# Tuning a minibinder against a DUF4369 domain protein

The target, a DUF4369 domain-containing protein from Hymenobacteraceae: MLRIFLSLFLLTAGLSGFAQTAIPVNGAYLAGHYYDRSGQRVDGLLSHAFTQPVKGAPANYLYFKPTPEAKEQKLTVQEVQAFVIGQDSFTVKRDFSINNHDQLPEDFMRVVKSGPLSYYLHYATANTPRRRNVLTHFVEKEGELYRMAIPKNFNEQIMALVSDNKEILKKVKSKEYQFKDLQLLIDEYNLSKSPSPAKL

The starting minibinder, 85 residues long: DEEEFLSPYDLLRELAEDMVDYMENDNGEEFGEALDELEAFVPPEDVEELKRLFDDLESASPEERAAKRDELREYFEEFYDKYFD

In silico complex, binder last:
Amino acid sequence: MLRIFLSLFLLTAGLSGFAQTAIPVNGAYLAGHYYDRSGQRVDGLLSHAFTQPVKGAPANYLYFKPTPEAKEQKLTVQEVQAFVIGQDSFTVKRDFSINNHDQLPEDFMRVVKSGPLSYYLHYATANTPRRRNVLTHFVEKEGELYRMAIPKNFNEQIMALVSDNKEILKKVKSKEYQFKDLQLLIDEYNLSKSPSPAKL
Amino acid sequence: DEEEFLSPYDLLRELAEDMVDYMENDNGEEFGEALDELEAFVPPEDVEELKRLFDDLESASPEERAAKRDELREYFEEFYDKYFD
């Protein structure tokens, strides 16, 4: 009992550290473009929206206007393979789960990093009493998506992904790199996989 | 419209802390609903034992109820330490 009460106190303290990544403003229209399923670019005003996952349906949508005066169009992964809203890029990922119940054949994810390790965020509204907005973190290596588990398991997950880099592996084992450092870890790993620059 | 985003871990923590509150306030309906939601985040074997203890508490006689609640609380604290400690 007392330990659970102390954990409630710690949860309140933990919430002060939210907002670790830039997040698009839901419902705002910004200049951008999308690529249709054939790869053709379409420019206009874009807005990203998301909802609760329902039986394998995509949770993420794109609203599009060719001009500010035009009627909005709701577009999904059925019409769009990628889009850019301001500085934020989104792409389609396939055959992944965001928890034990919700498996998605395809949906949009925000692209945060691209490289030998890629990093994505999946947006959804959780099906819990409080209906919280949830960001699920994914790392991709060699075409395989890995859902980043709870922070308690972070070391085991990431050690497998970076086992070929002894310096990063050491920082993970010593807890110098923790879950909050995921982007820095990925930047360091991707840099280490770059060939030495040619002397030009 | 300001929006707050949680990781799945933060969501699981929030859910677990609500479950403690429901248990302490004898709020069995909400506790049972939270158990169903917990299945999204943790292995089934951890939830199965919690469900059994919850069912025992919900079917307990008035004389047994305090003992059954203590049983559930003790197991839930061990469960909580497994994921958040």

The target's site centres on a strand, N133 to H137, and the loop before it, which carries R130 and R132. Also involved are N99 to H101 and the stretch around I150. The binder meets these mainly with its N-terminal loop and helices 1, 2 and 4.

Nothing here has been tested at the bench: all structures and binding effects are predictions. Each candidate is built on the reference, the best design so far, and compared with it. Mutations are always in the binder.

## 1. E14→Q

Binder E14, on helix 1, forms salt bridges with target R130 and R132. With glutamine there, predicted affinity decreases and no reliable pose emerges. Glutamine has nearly the same shape but no charge, so the arginines probably need an acidic partner.

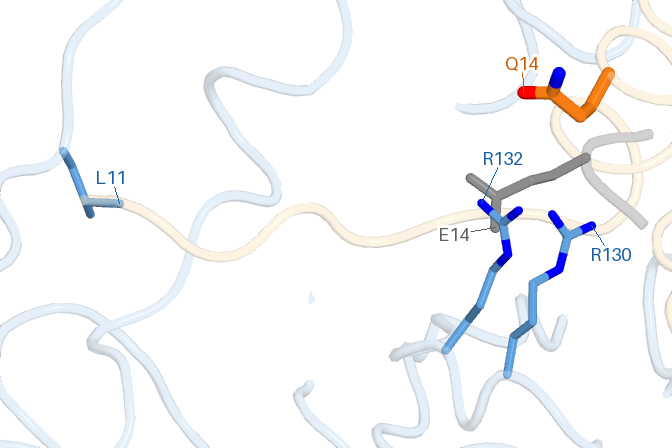
E14→Q near target R130 and R132, with the old side chain gray, the new one orange and target residues blue. Here and below, any dashes link polar atoms that lie close in one sampled model; the text counts only contacts that most of the models share.

## 2. A40→N/D81→Q

A40, on helix 2, rests against target N99 and H101 and pairs backbones with N100. D81, on helix 4, hydrogen-bonds through its backbone to target K152. The modelled interface deteriorates, leaving the binder's placement uncertain. Either mutation could be responsible.

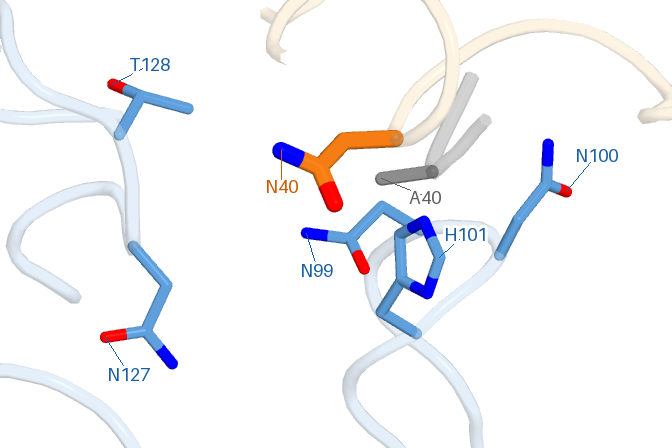
A40→N beside target N99, N100 and H101.

## 3. L12→Q/R73→V

L12, on helix 1, packs against target I150, while R73, on helix 4, has no consistent target contact. Predicted affinity falls, again without a dependable pose. A polar amide may suit I150 poorly, though valine could also weaken helix 4.

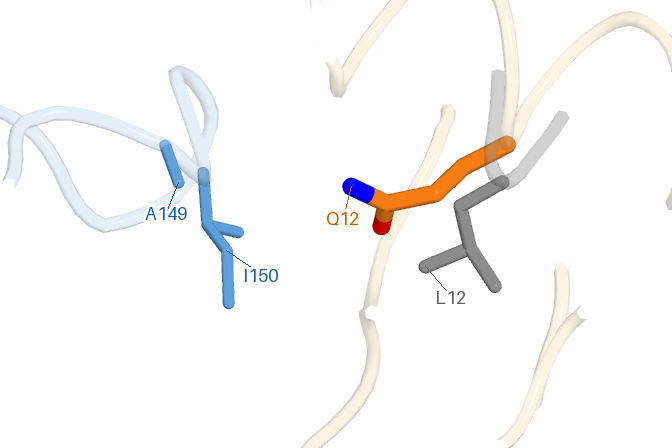
L12→Q near target A149 and I150.

## 4. L12→E/D81→S

This candidate changes the leucine against target I150 and the aspartate bonded to target K152. The modelled interface worsens, and the binder finds no convincing position. A charge beside nonpolar I150 is plausibly costly, but its effect cannot be separated from the serine's.

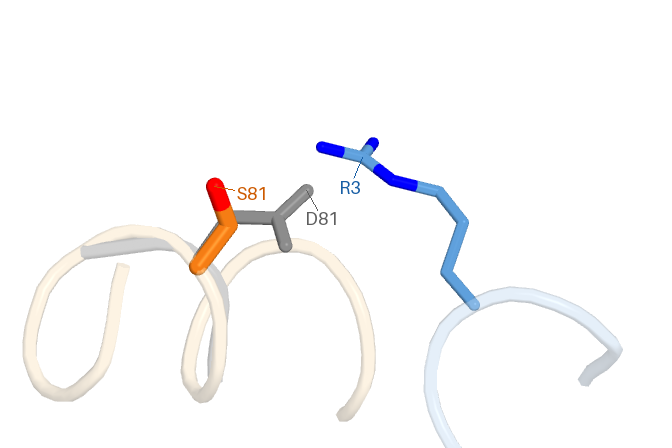
D81→S, laid onto the reference pose, with target R3.

## 5. L12→W/A40→P

L12 contacts target I150, and A40 sits against target N99 to H101. Predicted affinity increases, and this candidate becomes the reference.

W12 covers target I150 and P151 and hydrogen-bonds to the A149 backbone. P40 keeps alanine's contacts, adds a backbone bond to N100 and reaches T128. The pose shifts, bringing binder Y9 onto target M148 and A149 while breaking binder D18's salt bridge with R130. Both rings may fit the surface more fully, but their contributions are not separated.

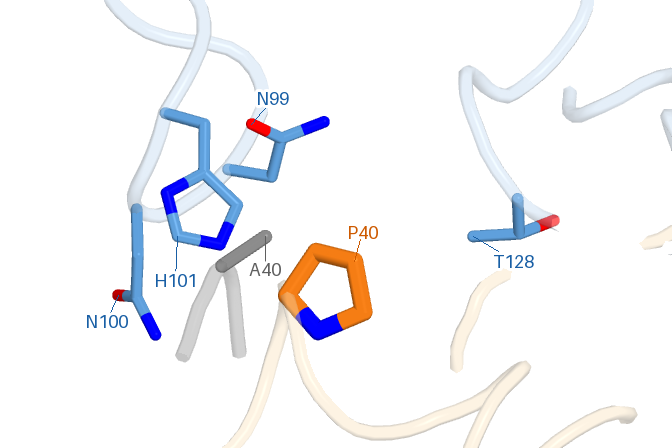
A40→P with target N99, N100, H101 and T128.

## 6. E4→S/L6→K

In the N-terminal loop, E4 only grazes target N133. L6 lies on target R132 and pairs backbones with N133 and L135. Here predicted affinity decreases. K6 retains those contacts but puts a positive charge near R132. Repulsion is a likely cause, although S4 also removes a negative charge.

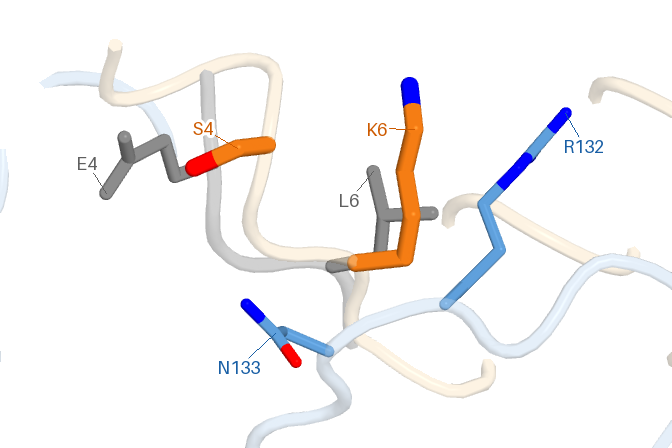
E4→S/L6→K near target R132 and N133.

## 7. S7→G

S7, just before helix 1, brushes target L135, H137 and F179. The modelled interface deteriorates. Glycine still skims L135 and H137, but binder P8 loses target V134, and Y9 loses M148 and A149. Serine often caps the start of a helix, so it may help position these neighbours.

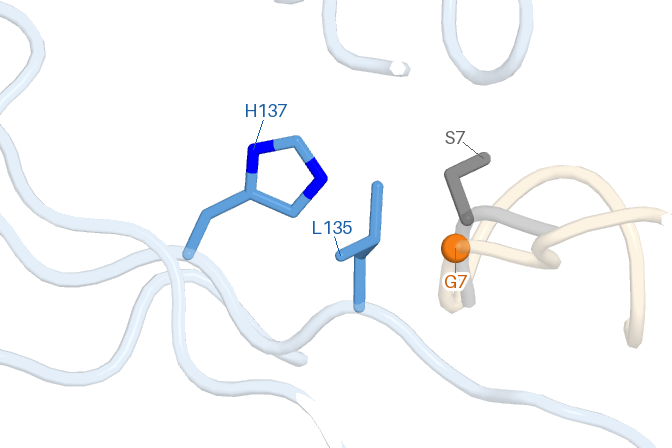
S7→G beside target L135 and H137.

## 8. L6→Y

L6 has its side chain on target R132 and its backbone along the target strand. Predicted affinity is essentially unchanged, so the reference stays. Y6 makes the same contacts, suggesting room for a ring. Meanwhile, binder E37 trades hydrogen bonds to the target loop for salt bridges with R130 and R132.

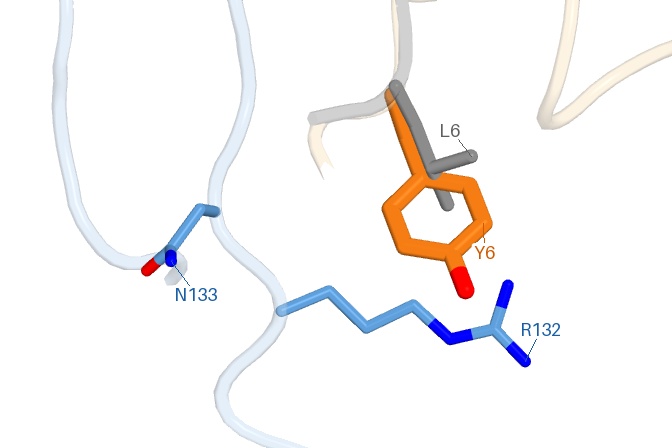
L6→Y with target R132 and N133.

## 9. D21→E

D21, on helix 1, makes no lasting contact with the target. Lengthening it lowers predicted affinity. E21 makes none either, yet binder W12 loses its hold on target A149 and P151, while other residues gain contacts with the arginines. Nothing at position 21 itself explains this.

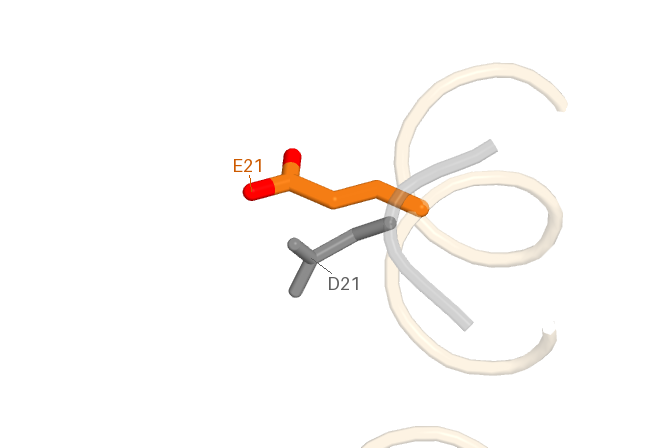
D21→E, with no target residue close enough to draw.

## 10. E30→L

In the reference, E30 on helix 2 forms a salt bridge with target R130. The modelled interface deteriorates with leucine. L30 finds no steady partner, and binder P8 and Y9 also lose some packing. Losing an acid near R130 is the simplest explanation.

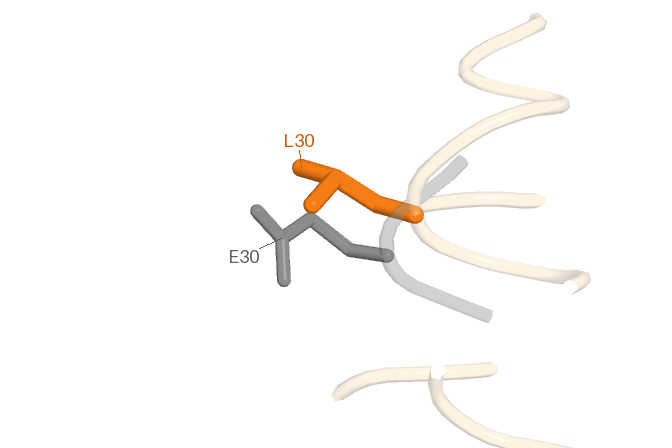
E30→L, with no target residue within drawing range.

## 11. W12→M

W12 spans target I150 and P151 and bonds to the A149 backbone. Predicted affinity drops. M12 touches only I150, and the pose shifts, taking binder Y9 off target M148, A149 and I150. Methionine is nonpolar too, so tryptophan's broad ring and NH donor probably matter beyond hydrophobicity alone.

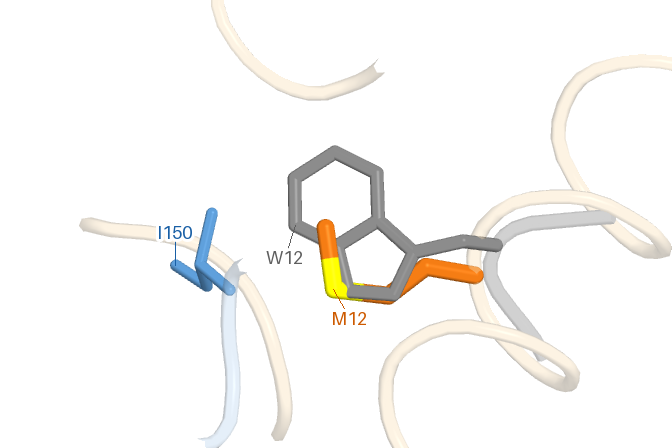
W12→M beside target I150.

## 12. L11→F/E30→Y

Binder L11, on helix 1, lightly touches target R132 and V134, and E30 pairs with target R130. The result is a decrease in predicted affinity. F11 packs against both its neighbours, but Y30 scarcely reaches R130, and binder W12 loses its hydrogen bond. The missing acid may again be responsible, leaving phenylalanine's own effect unknown.

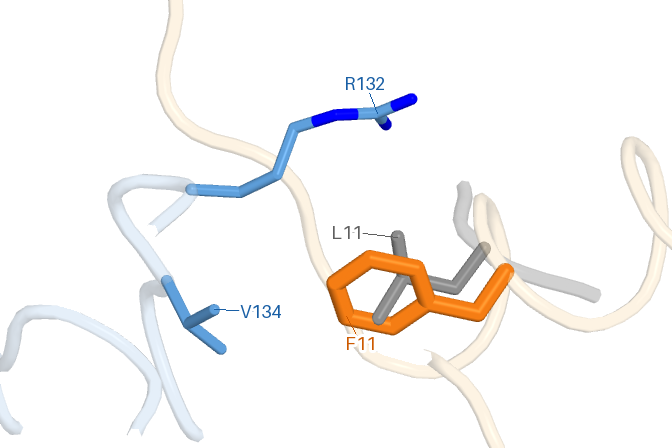
L11→F with target R132 and V134.

## 13. Y9→E

Y9, on helix 1, lies across target M148 to P151, F154 and F179, and hydrogen-bonds to the I150 backbone. The modelled interface deteriorates. E9 keeps only P151, and binder P8 and W12 lose contacts too. Despite new salt bridges to R130 elsewhere, a carboxylate seems a poor substitute for a ring on this nonpolar patch.

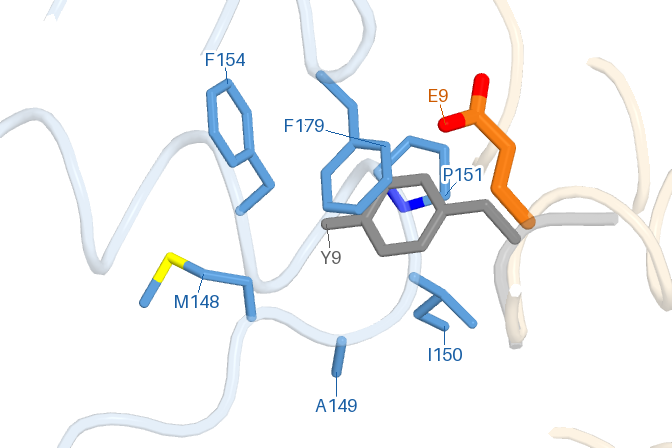
Y9→E among target M148 to P151, F154 and F179.

## 14. P8→W

P8, at the start of helix 1, nestles against target V134 and A149. Predicted affinity decreases sharply, and no trustworthy pose remains. Tryptophan may be too bulky here, and the helix may also miss proline's rigidity.

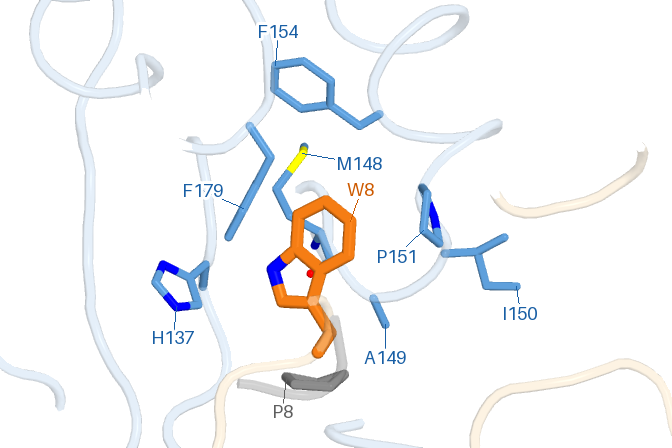
P8→W, laid onto the reference pose, near target H137, M148 to P151, F154 and F179.

## 15. E37→S

E37, on helix 2, lies against target R130 and hydrogen-bonds to its backbone and to T128. With serine, the modelled interface gets worse. S37 merely packs against T128, and the pose shifts, pulling binder P8 and Y9 off target A149. A small neutral side chain apparently cannot hold this basic loop as well.

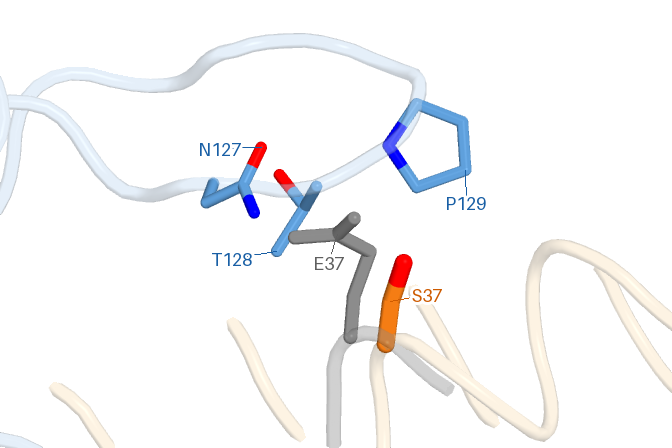
E37→S near target N127, T128 and P129.

## 16. E37→D

The same glutamate, bonded to target T128 and the R130 backbone, is shortened by one carbon. Predicted affinity increases greatly, making this the new reference.

D37 forms salt bridges with target R130 and R132 and packs against R132, while binder E14 gains a salt bridge to R130. Unlike serine, aspartate keeps the charge, and its shorter reach probably places that charge better between the arginines.

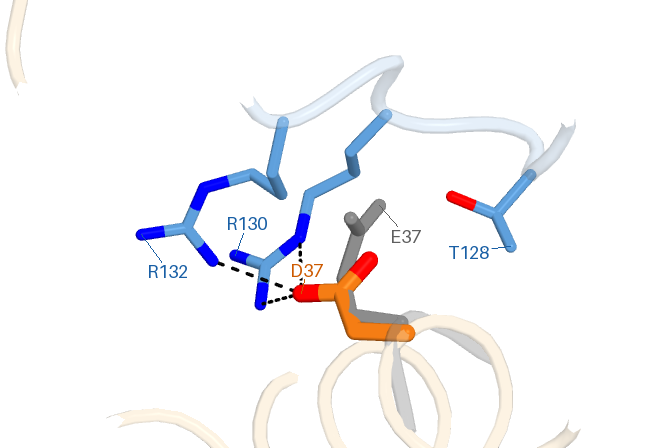
E37→D with target T128, R130 and R132.

## 17. S7→T/Y9→E

S7 is in slight contact with target L135, H137 and F179, while Y9 covers target M148 to P151 and F179. The modelled interface deteriorates severely. T7 packs against H137, but E9 again retains only P151. The pose shifts, and the binder loses W12's hydrogen bond and E14's bridge to R130. Y9→E was unfavourable alone, so it likely explains at least part of this.

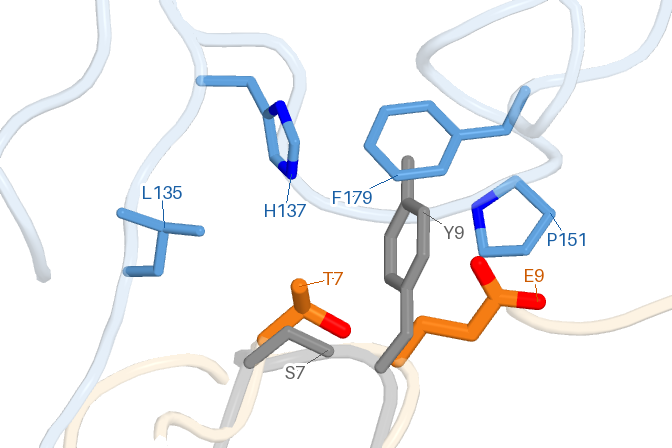
S7→T/Y9→E near target L135, H137, P151 and F179.

## 18. L6→Y

L6 still rests on target R132 and pairs with the strand, now in a binder carrying D37. This time predicted affinity increases, and the candidate becomes the reference.

Y6 has the same partners as leucine, so the contacts do not explain the gain. Perhaps the ring lies more favourably against R132 once D37 holds that arginine. A mutation that is neutral in one background can evidently help in another.

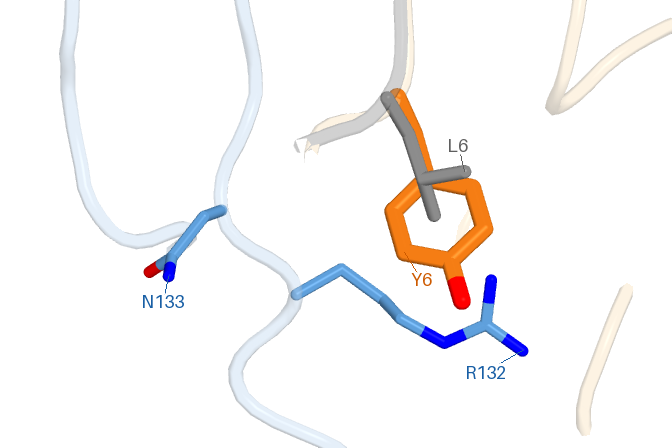
L6→Y in the D37 background, beside target R132 and N133.

## What this target wants

The best design carries L6→Y/L12→W/E37→D/A40→P. Its modelled interface is confidently placed, and its predicted affinity is far above the starting design's.

The final sequence: DEEEFYSPYDLWRELAEDMVDYMENDNGEEFGEALDDLEPFVPPEDVEELKRLFDDLESASPEERAAKRDELREYFEEFYDKYFD

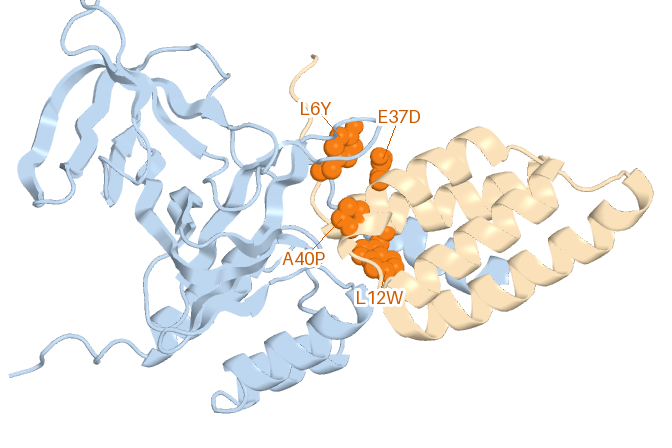
The final complex, with the target pale blue, the binder pale orange and the mutated side chains as orange spheres.

The predictions favour aromatic rings on the target's nonpolar patch: binder Y9 across M148 to P151, F154 and F179, and W12 on I150 and P151, with a hydrogen bond to the A149 backbone. Beside them, S7 and the compact P8 seem to seat helix 1.

Around target R130 and R132, they favour acids: glutamate at binder position 14 and, above all, aspartate at 37. Binder E33 also pairs with R130, and E30 appears worth keeping, although it has no steady contact in the final complex.

Backbone bonds secure the rest. Binder Y6 pairs with the target strand, its ring favoured once D37 is present, while neighbouring F5 packs against target F50, Y123 and L135. Binder P40 and V42 hold target N100, and D81 and Y83 hold K152, though neither P40 nor D81 was varied alone.

The predictions argue against neutralising the acids near the arginines, replacing the rings at 9 and 12, putting bulk at 8 or removing the side chain at 7. More tentatively, they disfavour a positive charge beside target R132.